# Reviewing a minibinder against a bacterial histidine kinase

The most distinctive feature of this site is an arginine on a target helix. It offers a positive charge to acidic partners and a long side chain for nonpolar ones to lie against. The target is a histidine kinase from bacteria, possibly one domain of it.

Target sequence: MKRDTVNLSGIAASILNDLKQLQPQRSVATHIALDISANGDPNLLRIALENLLRNAWKFTAKHAAPTIEFGTLHEGDKPVYFVSDNGAGFDMTYAGKLFGAFQRMHKPQEFEGTGIGLAIVHRIIQRHGGRIWAEAEPERGATFFFTLT

The binder is an 82-residue minibinder made of helices.

Starting binder sequence: MSKKEKRKKILKAYKELKKEVKKLIKKAKKEPGKAEFYKQQIYLIILMYIDYVDEVSDDDFAKKMKEEAYKLLDKVIKIFRQ

Predicted complex (target, then binder):
């Protein structure tokens, strides 16, 4: 795995722009915090962000005023990155299944539409030495948080 | 398990990975409307292989095989972005 300075804000902007071009009829309010960078593998981090932002795009499809945000906050000295949406959300009792679904290939998937993408993200974050978690409520959206150290 | 046995398992798993990746690329070409689905499957099985190698060994052979898997991932990324 390569480690470089990665422009996460630029990657997020590129991904959201691509999604807008594929569905120009959708009016999604996107908020990308400026100048977010991280140390990591550029290819892997793009794959991780793509999966998180595609989920946010997909699960806001039925919202009347959809919003998607990419930003950071700090947990002590370490940056915490997040992707947040105001879409369909999910019940937190399924949080463990969200990240382990594909790793348990022979079990039924209650979140089949998001299972493979989040399994990919979980593995990428773990390879960076980080953690990923979520806060969500049905019909109120979801926020996925991750660290890269 | 012996060093030789670990290397055999890592190599066998890599050969199976390459075979499955080739199969999924062919499926993506036959079904362009599902290309994104096959792309995600390929990414996942490559990452699973890398994790499997880490669980089995940390020697120089294991490191070399992980490098080969990252090269395969880069090739797949290029195939699907063209």
């Amino acid at each position: 795995m390569k480690r470089d300075t990665v422009n996460l804000s630029g990657i997020a902007a590129s991904i959201l722009n691509d999604l807008k071009q594929l569905q120009p009829q959708r009016s999604v309010a996107t908020h990308i915090a400026l100048d977010i960078s991280a140390n990591g593998d550029p290819n892997l981090l793009r794959i991780a962000l793509e999966n998180l932002l595609r989920n946010a795009w997909k699960f806001t499809a039925k919202h009347a005023a959809p919003t998607i945000e990419f930003g950071t906050l700090h947990e002590g000295d370490k940056p915490v990155y997040f992707v947040s949406d105001n879409g369909a959300g999910f019940d937190m009792t399924y949080a463990g299944k969200l990240f382990g679904a594909f790793q348990r290939m022979h079990k039924p998937q209650e979140f089949e539409g998001t299972g493979i993408g989040l399994a990919i993200v979980h593995r990428i974050i773990q390879r960076h030495g980080g953690r990923i978690w979520a806060e969500a409520e049905p019909e109120r959206g979801a926020t996925f948080f991750f660290t890269l150290t | 398990m012996s060093k030789k046995e670990k290397r055999k398992k890592i190599l066998k798993a890599y050969k199976e990975l390459k075979k499955e990746v080739k199969k999924l690329i062919k499926k993506a070409k036959k079904e362009p409307g599902k290309a994104e689905f096959y792309k995600q499957q390929i990414y996942l099985i490559i990452l699973m292989y890398i994790d499997y190698v880490d669980e089995v060994s940390d020697d120089d052979f294991a490191k070399k095989m992980k490098e080969e898997a990252y090269k395969l991932l880069d090739k797949v990324i290029k195939i699907f972005r063209q």

That arginine is target R127. In the starting model, binder D51 and D54 form salt bridges with it, Y70 hydrogen-bonds to it and I50 lies against it. Alongside runs a greasy strip, target I116, I120 and I124, covered by binder helix 2. A second target helix supplies N43, I47, N51 and R54. All structures and outcomes here are computed, and none of them is an experimental result.

Each trial is compared with the parent, the best design at that point.

## Trial 1: Q40L

Binder Q40, on helix 2, hydrogen-bonds to target N51 and rests on I116 and I120. The mutation swaps its polar amide for a nonpolar side chain of similar size. It is predicted to impair binding, so the parent stays. The binder settles in a different pose, with L40 against target I47. A likely reason is that leucine cannot hydrogen-bond to N51.

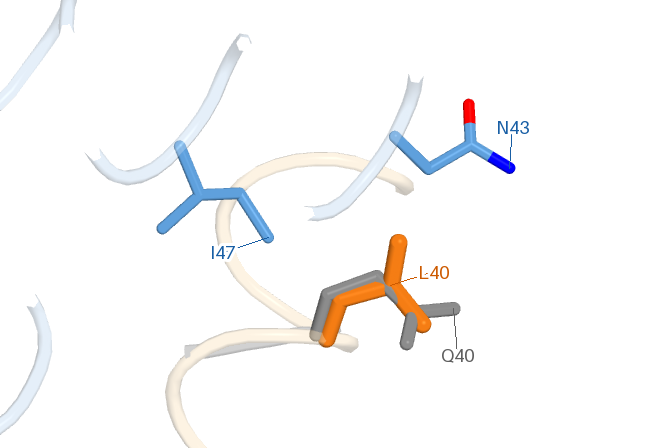
Q40L with the old binder laid onto the new pose, near target N43 and I47; the old side chain is gray, the new one orange and the target's residues blue. Throughout, dashed lines are the polar contacts of just the one model drawn; some don't hold up in repeat predictions, and the text doesn't count them.

## Trial 2: I50V/I77E

Two mutations come together. I50, on helix 2, lies against target R127; I77, on helix 3, lies against target N43. Valine trims the first, and glutamate puts a negative charge at the second. The pair is expected to bind about as well as the parent, which is kept. The pose changes, and neither new residue holds a steady target contact. The contacts do not explain why so little is lost, and the two effects cannot be separated.

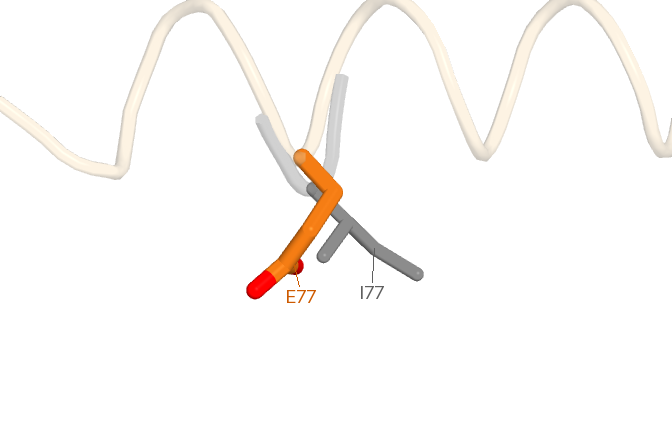
I77E with the old binder laid onto the new pose; no target residue is close enough to be drawn.

## Trial 3: Y43F/D51V

Y43 covers target I47, while D51 forms salt bridges with R123 and R127; both are on helix 2. Phenylalanine removes a hydroxyl, and valine removes a negative charge. The double mutant is far inferior by the score, and the parent stands. The model gives no pose reliable enough to read new contacts from. Losing the acid that faces two arginines is a plausible cause, but the mutations were not tested apart.

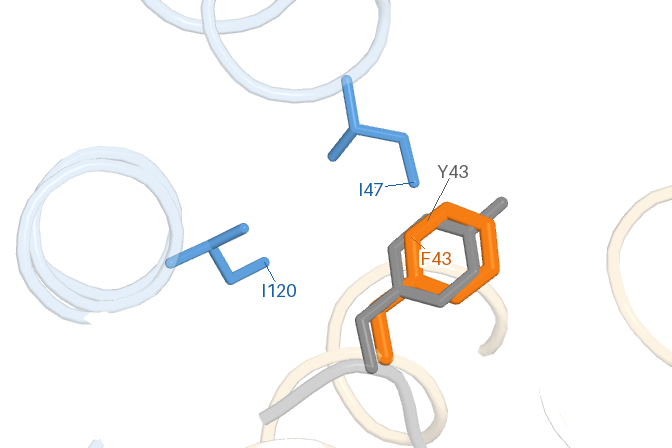
Y43F beside target I47 and I120.

## Trial 4: Y70F

Y70, on helix 3, touches target M1 and hydrogen-bonds to R127. Phenylalanine keeps the ring and drops the hydroxyl. The mutant is predicted to bind about as well as the parent, which is retained. F70 still covers M1 but no longer hydrogen-bonds to R127. The aromatic contact may be enough to hold this spot in this background.

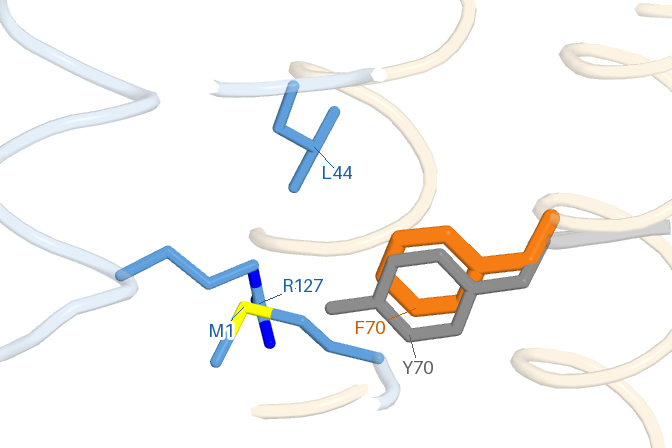
Y70F near target M1, L44 and R127.

## Trial 5: Y70D

The same tyrosine, with its contacts to target M1 and R127, now becomes an aspartate, exchanging the ring for a negative charge. By the score it is on a par with the parent, so nothing is carried forward. The D70 side chain hydrogen-bonds to the backbone of M1 and forms a salt bridge with R127, but binder D51 and D54 lose their own salt bridges with R127. The new charge pairing probably replaces existing ones rather than adding to them.

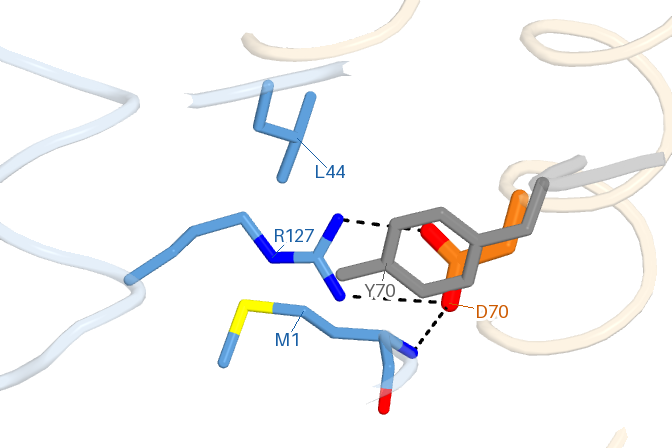
Y70D near target M1, L44 and R127.

## Trial 6: Q41M

Q41, on helix 2, rests on target I116. Methionine is about as long but nonpolar. The change is expected to leave binding roughly level, and the parent remains. M41 reaches P108 as well as I116, and binder L73 now meets I47. The added nonpolar contact brings no clear predicted benefit, and the contacts do not say why.

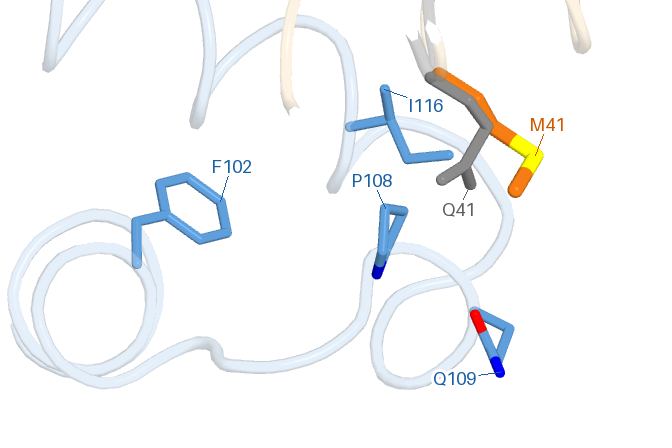
Q41M near target F102, P108, Q109 and I116.

## Trial 7: I50L

I50 lies against target R127. Leucine has the same size and nonpolar character, but its branch sits elsewhere. The mutant is predicted to improve binding by a large margin and becomes the new parent. L50 still lies against R127. Elsewhere, binder Y70 gains target L44 and L73 gains I47, while binder L44 loses A119. The different side-chain shape may fit better, though these modest changes hardly account for so large an effect.

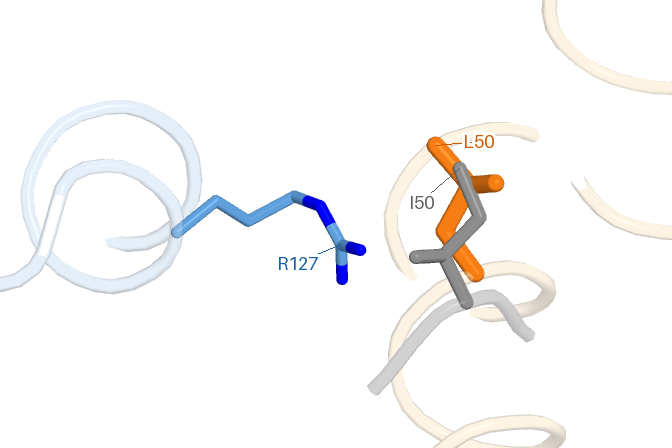
I50L beside target R127.

## Trial 8: Y43I

In the parent now carrying L50, Y43 covers target I47 and I120. Isoleucine is smaller and wholly nonpolar. This mutant is expected to be a weaker binder, so L50 goes forward without it. I43 touches the same two isoleucines, but binder I77 loses N43, and K39 moves away from the like charge of R54. With the local contacts unchanged, the drop has no clear explanation.

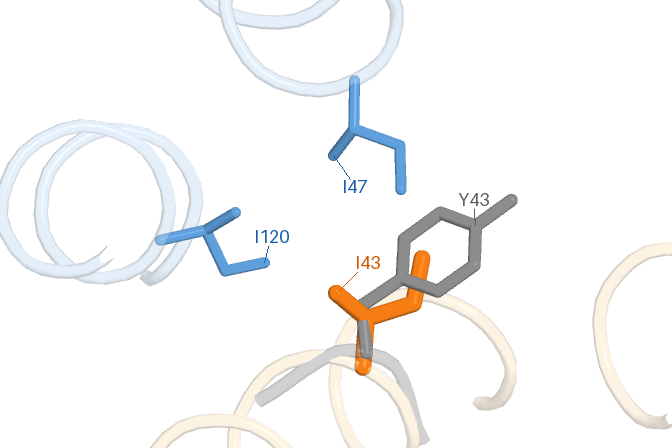
Y43I beside target I47 and I120.

## Trial 9: E36W/D58S

E36, on helix 2, forms a salt bridge with target R54. D58 sits in a loop with no steady target contact. Tryptophan brings a large aromatic surface to the first position, and serine removes a charge at the second. The double mutant is superior by the score, and both mutations enter the parent. W36 lies against E50 and R54, while S58 still touches nothing steadily. The broad ring may suit the long arginine side chain, but the share owed to D58S is unknown.

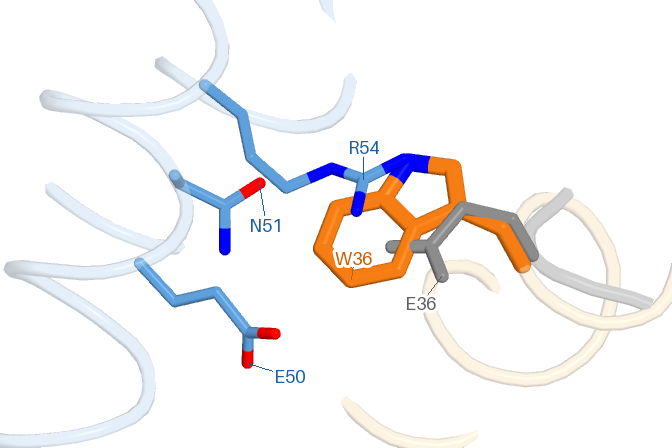
E36W near target E50, N51 and R54.

## Trial 10: Q41M

This mutation returns in the parent with W36, L50 and S58, where Q41 again rests on target I116. Here it is predicted to impair binding, and Q41 is kept. The pose shifts, taking M41 to N51 and I120. Binder L44 loses F111, and D74 loses its hydrogen bond to N43. The lost neighboring contacts probably outweigh what methionine gains.

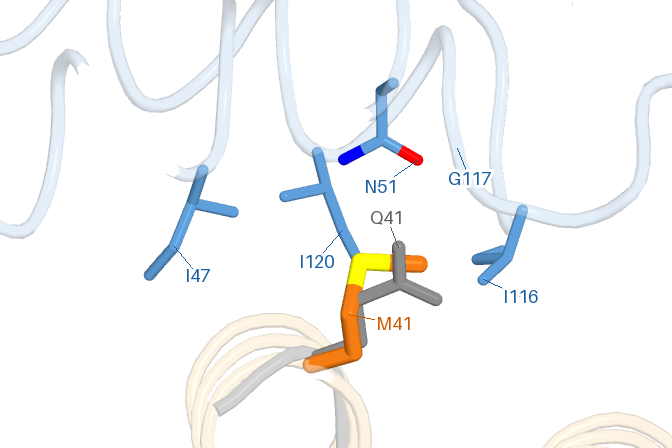
Q41M with the old binder laid onto the new pose, near target I47, N51, I116, G117 and I120.

## Trial 11: L50Q

L50 lies against target R127. Glutamine is similar in length but ends in a polar amide. The mutant is expected to be a much weaker binder, and L50 stays. The pose is different, and Q50 finds no steady target contact. Polarity is the likely problem, since this position appears to rely on a nonpolar side chain.

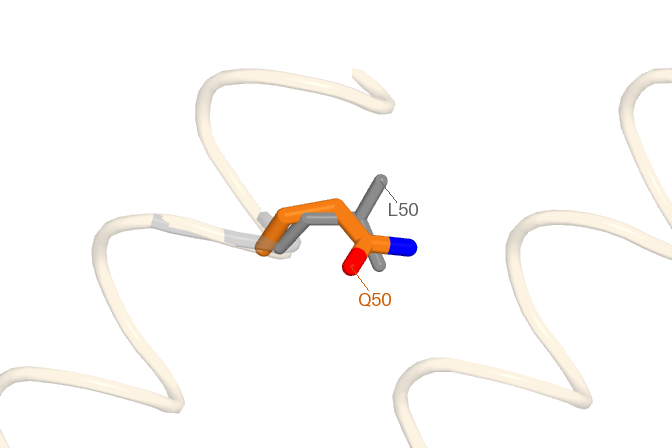
L50Q with the old binder laid onto the new pose; no target residue is close enough to be drawn.

## Trial 12: Y70S

Y70 touches target M1 and hydrogen-bonds to R127. Serine keeps a hydroxyl but loses the ring and most of the size. Predicted binding falls far below that of the parent, which is unchanged. The binder adopts another pose, and S70 has no steady target contact. Serine is probably too small to replace the tyrosine.

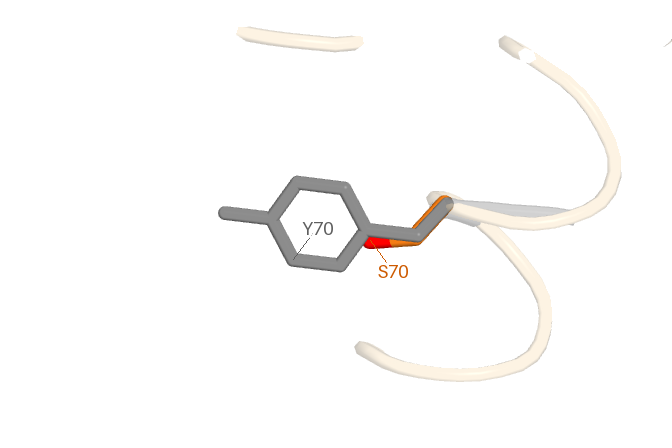
Y70S with the old binder laid onto the new pose; no target residue is close enough to be drawn.

## Trial 13: Y70L

Leucine at the same position keeps nonpolar bulk but has neither ring nor hydroxyl, so Y70's contacts with target M1 and R127 are again at stake. The result is far inferior by the score, and Y70 remains. The pose changes once more, leaving L70 without a steady contact. Nonpolar bulk alone seems a poor substitute for the aromatic ring here.

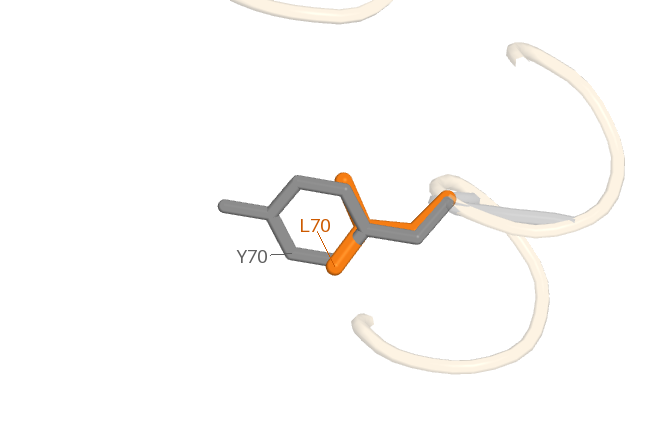
Y70L with the old binder laid onto the new pose; no target residue is close enough to be drawn.

## Trial 14: L44W

Binder L44, on helix 2, is buried against target F111, I116, A119 and I120. Tryptophan is much larger and aromatic. The mutant is predicted to bind about as well as the parent, which stays in place. W44 keeps I116, A119 and I120, gives up F111, and adds M105 and R123. Binder Q41 loses I116. The larger side chain probably trades contacts more than it adds them.

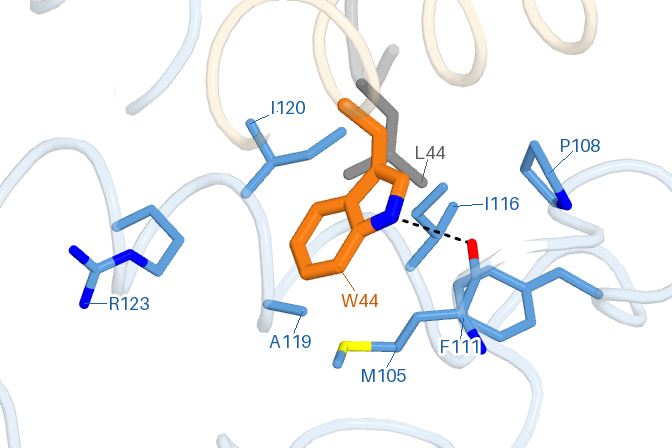
L44W near target M105, P108, F111, I116, A119, I120 and R123.

## Trial 15: Q40K

Q40 again hydrogen-bonds to target N51 and rests on I116 and I120. Lysine is longer and positively charged. Binding is predicted to be impaired severely, so Q40 is retained. The pose shifts and K40 lies against I47, while binder Q41 loses I116 and L44 loses F111. As with leucine, the hydrogen bond to N51 is gone, which may be the shared weakness.

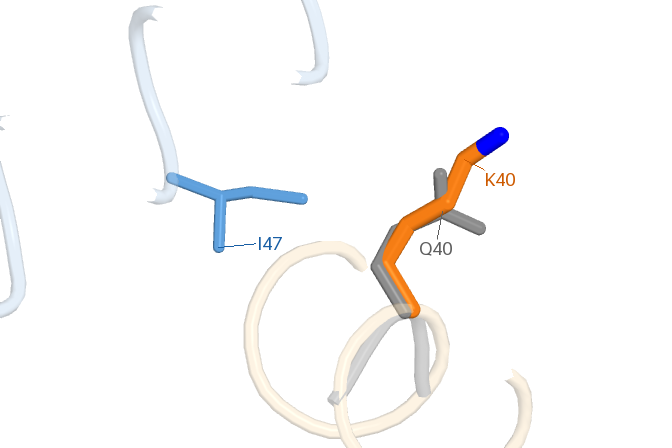
Q40K with the old binder laid onto the new pose, near target I47.

## Trial 16: Y43I

This mutation is repeated in the parent with W36, L50 and S58, where Y43 covers target I47. It is now expected to be a stronger binder, and I43 joins the parent. I43 touches both I47 and I120, and binder L73 gains I47. A compact nonpolar side chain suits these isoleucines, but the earlier trial shows that the benefit depends on the rest of the binder.

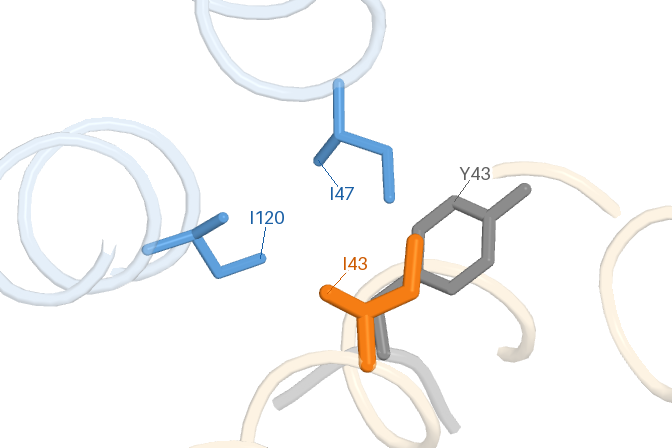
Y43I beside target I47 and I120.

## Trial 17: D74E

D74, on helix 3, hydrogen-bonds to target N43. Glutamate keeps the charge on a longer side chain. The score places it level with the parent, so D74 stays. E74 makes only a marginal contact with N43, and binder Q41 loses I116. The hydrogen bond therefore seems to contribute little on its own.

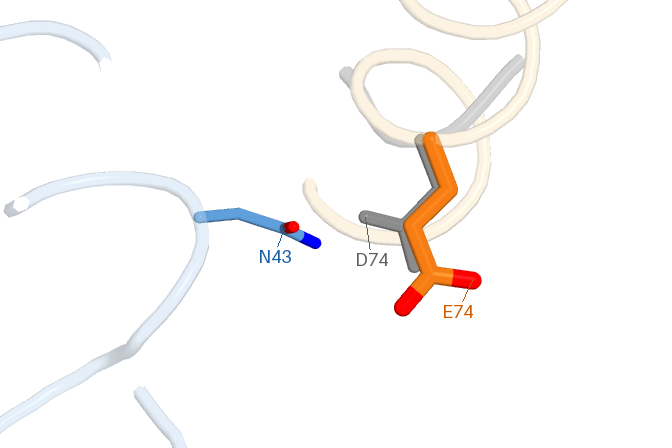
D74E beside target N43.

## The final design

The best design carries E36W, Y43I, I50L and D58S, and is predicted to bind far better than the starting one.

Final binder sequence: MSKKEKRKKILKAYKELKKEVKKLIKKAKKEPGKAWFYKQQIILIILMYLDYVDEVSSDDFAKKMKEEAYKLLDKVIKIFRQ

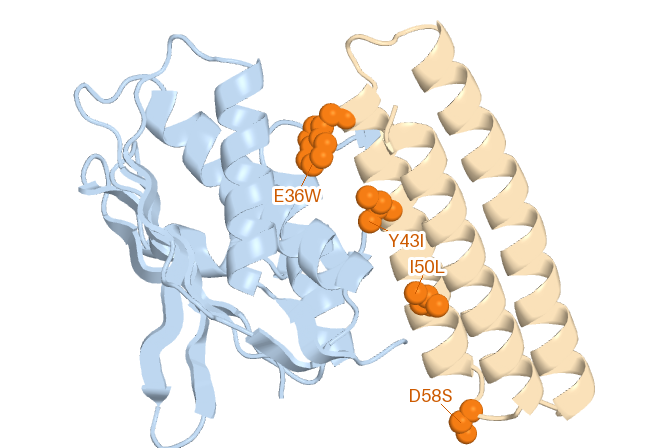
The whole final complex, with the target pale blue, the binder pale orange and the side chains that differ from the start as orange spheres.

## What this target wants from a binder

The predictions favor a nonpolar helix 2 against target I47, I116, I120 and I124, edged by groups that answer the target's arginines. At position 50, leucine is the clear preference beside R127, and glutamine should be avoided. Position 40 favors glutamine, which pairs with N51; leucine and lysine both do worse. Isoleucine at 43 helps only in the later background. Position 44 accepts leucine or tryptophan, and methionine at 41 offers no gain.

Near R54, tryptophan at 36 looks favorable, though it was tested only with D58S. Position 70 is best left as tyrosine: phenylalanine and aspartate hold level in the starting background, while serine and leucine fail badly in a later one. Acids at 51 and 54 match the charge of R127, but D54 was never varied, and D51 was changed only alongside Y43. At 74, either acid serves.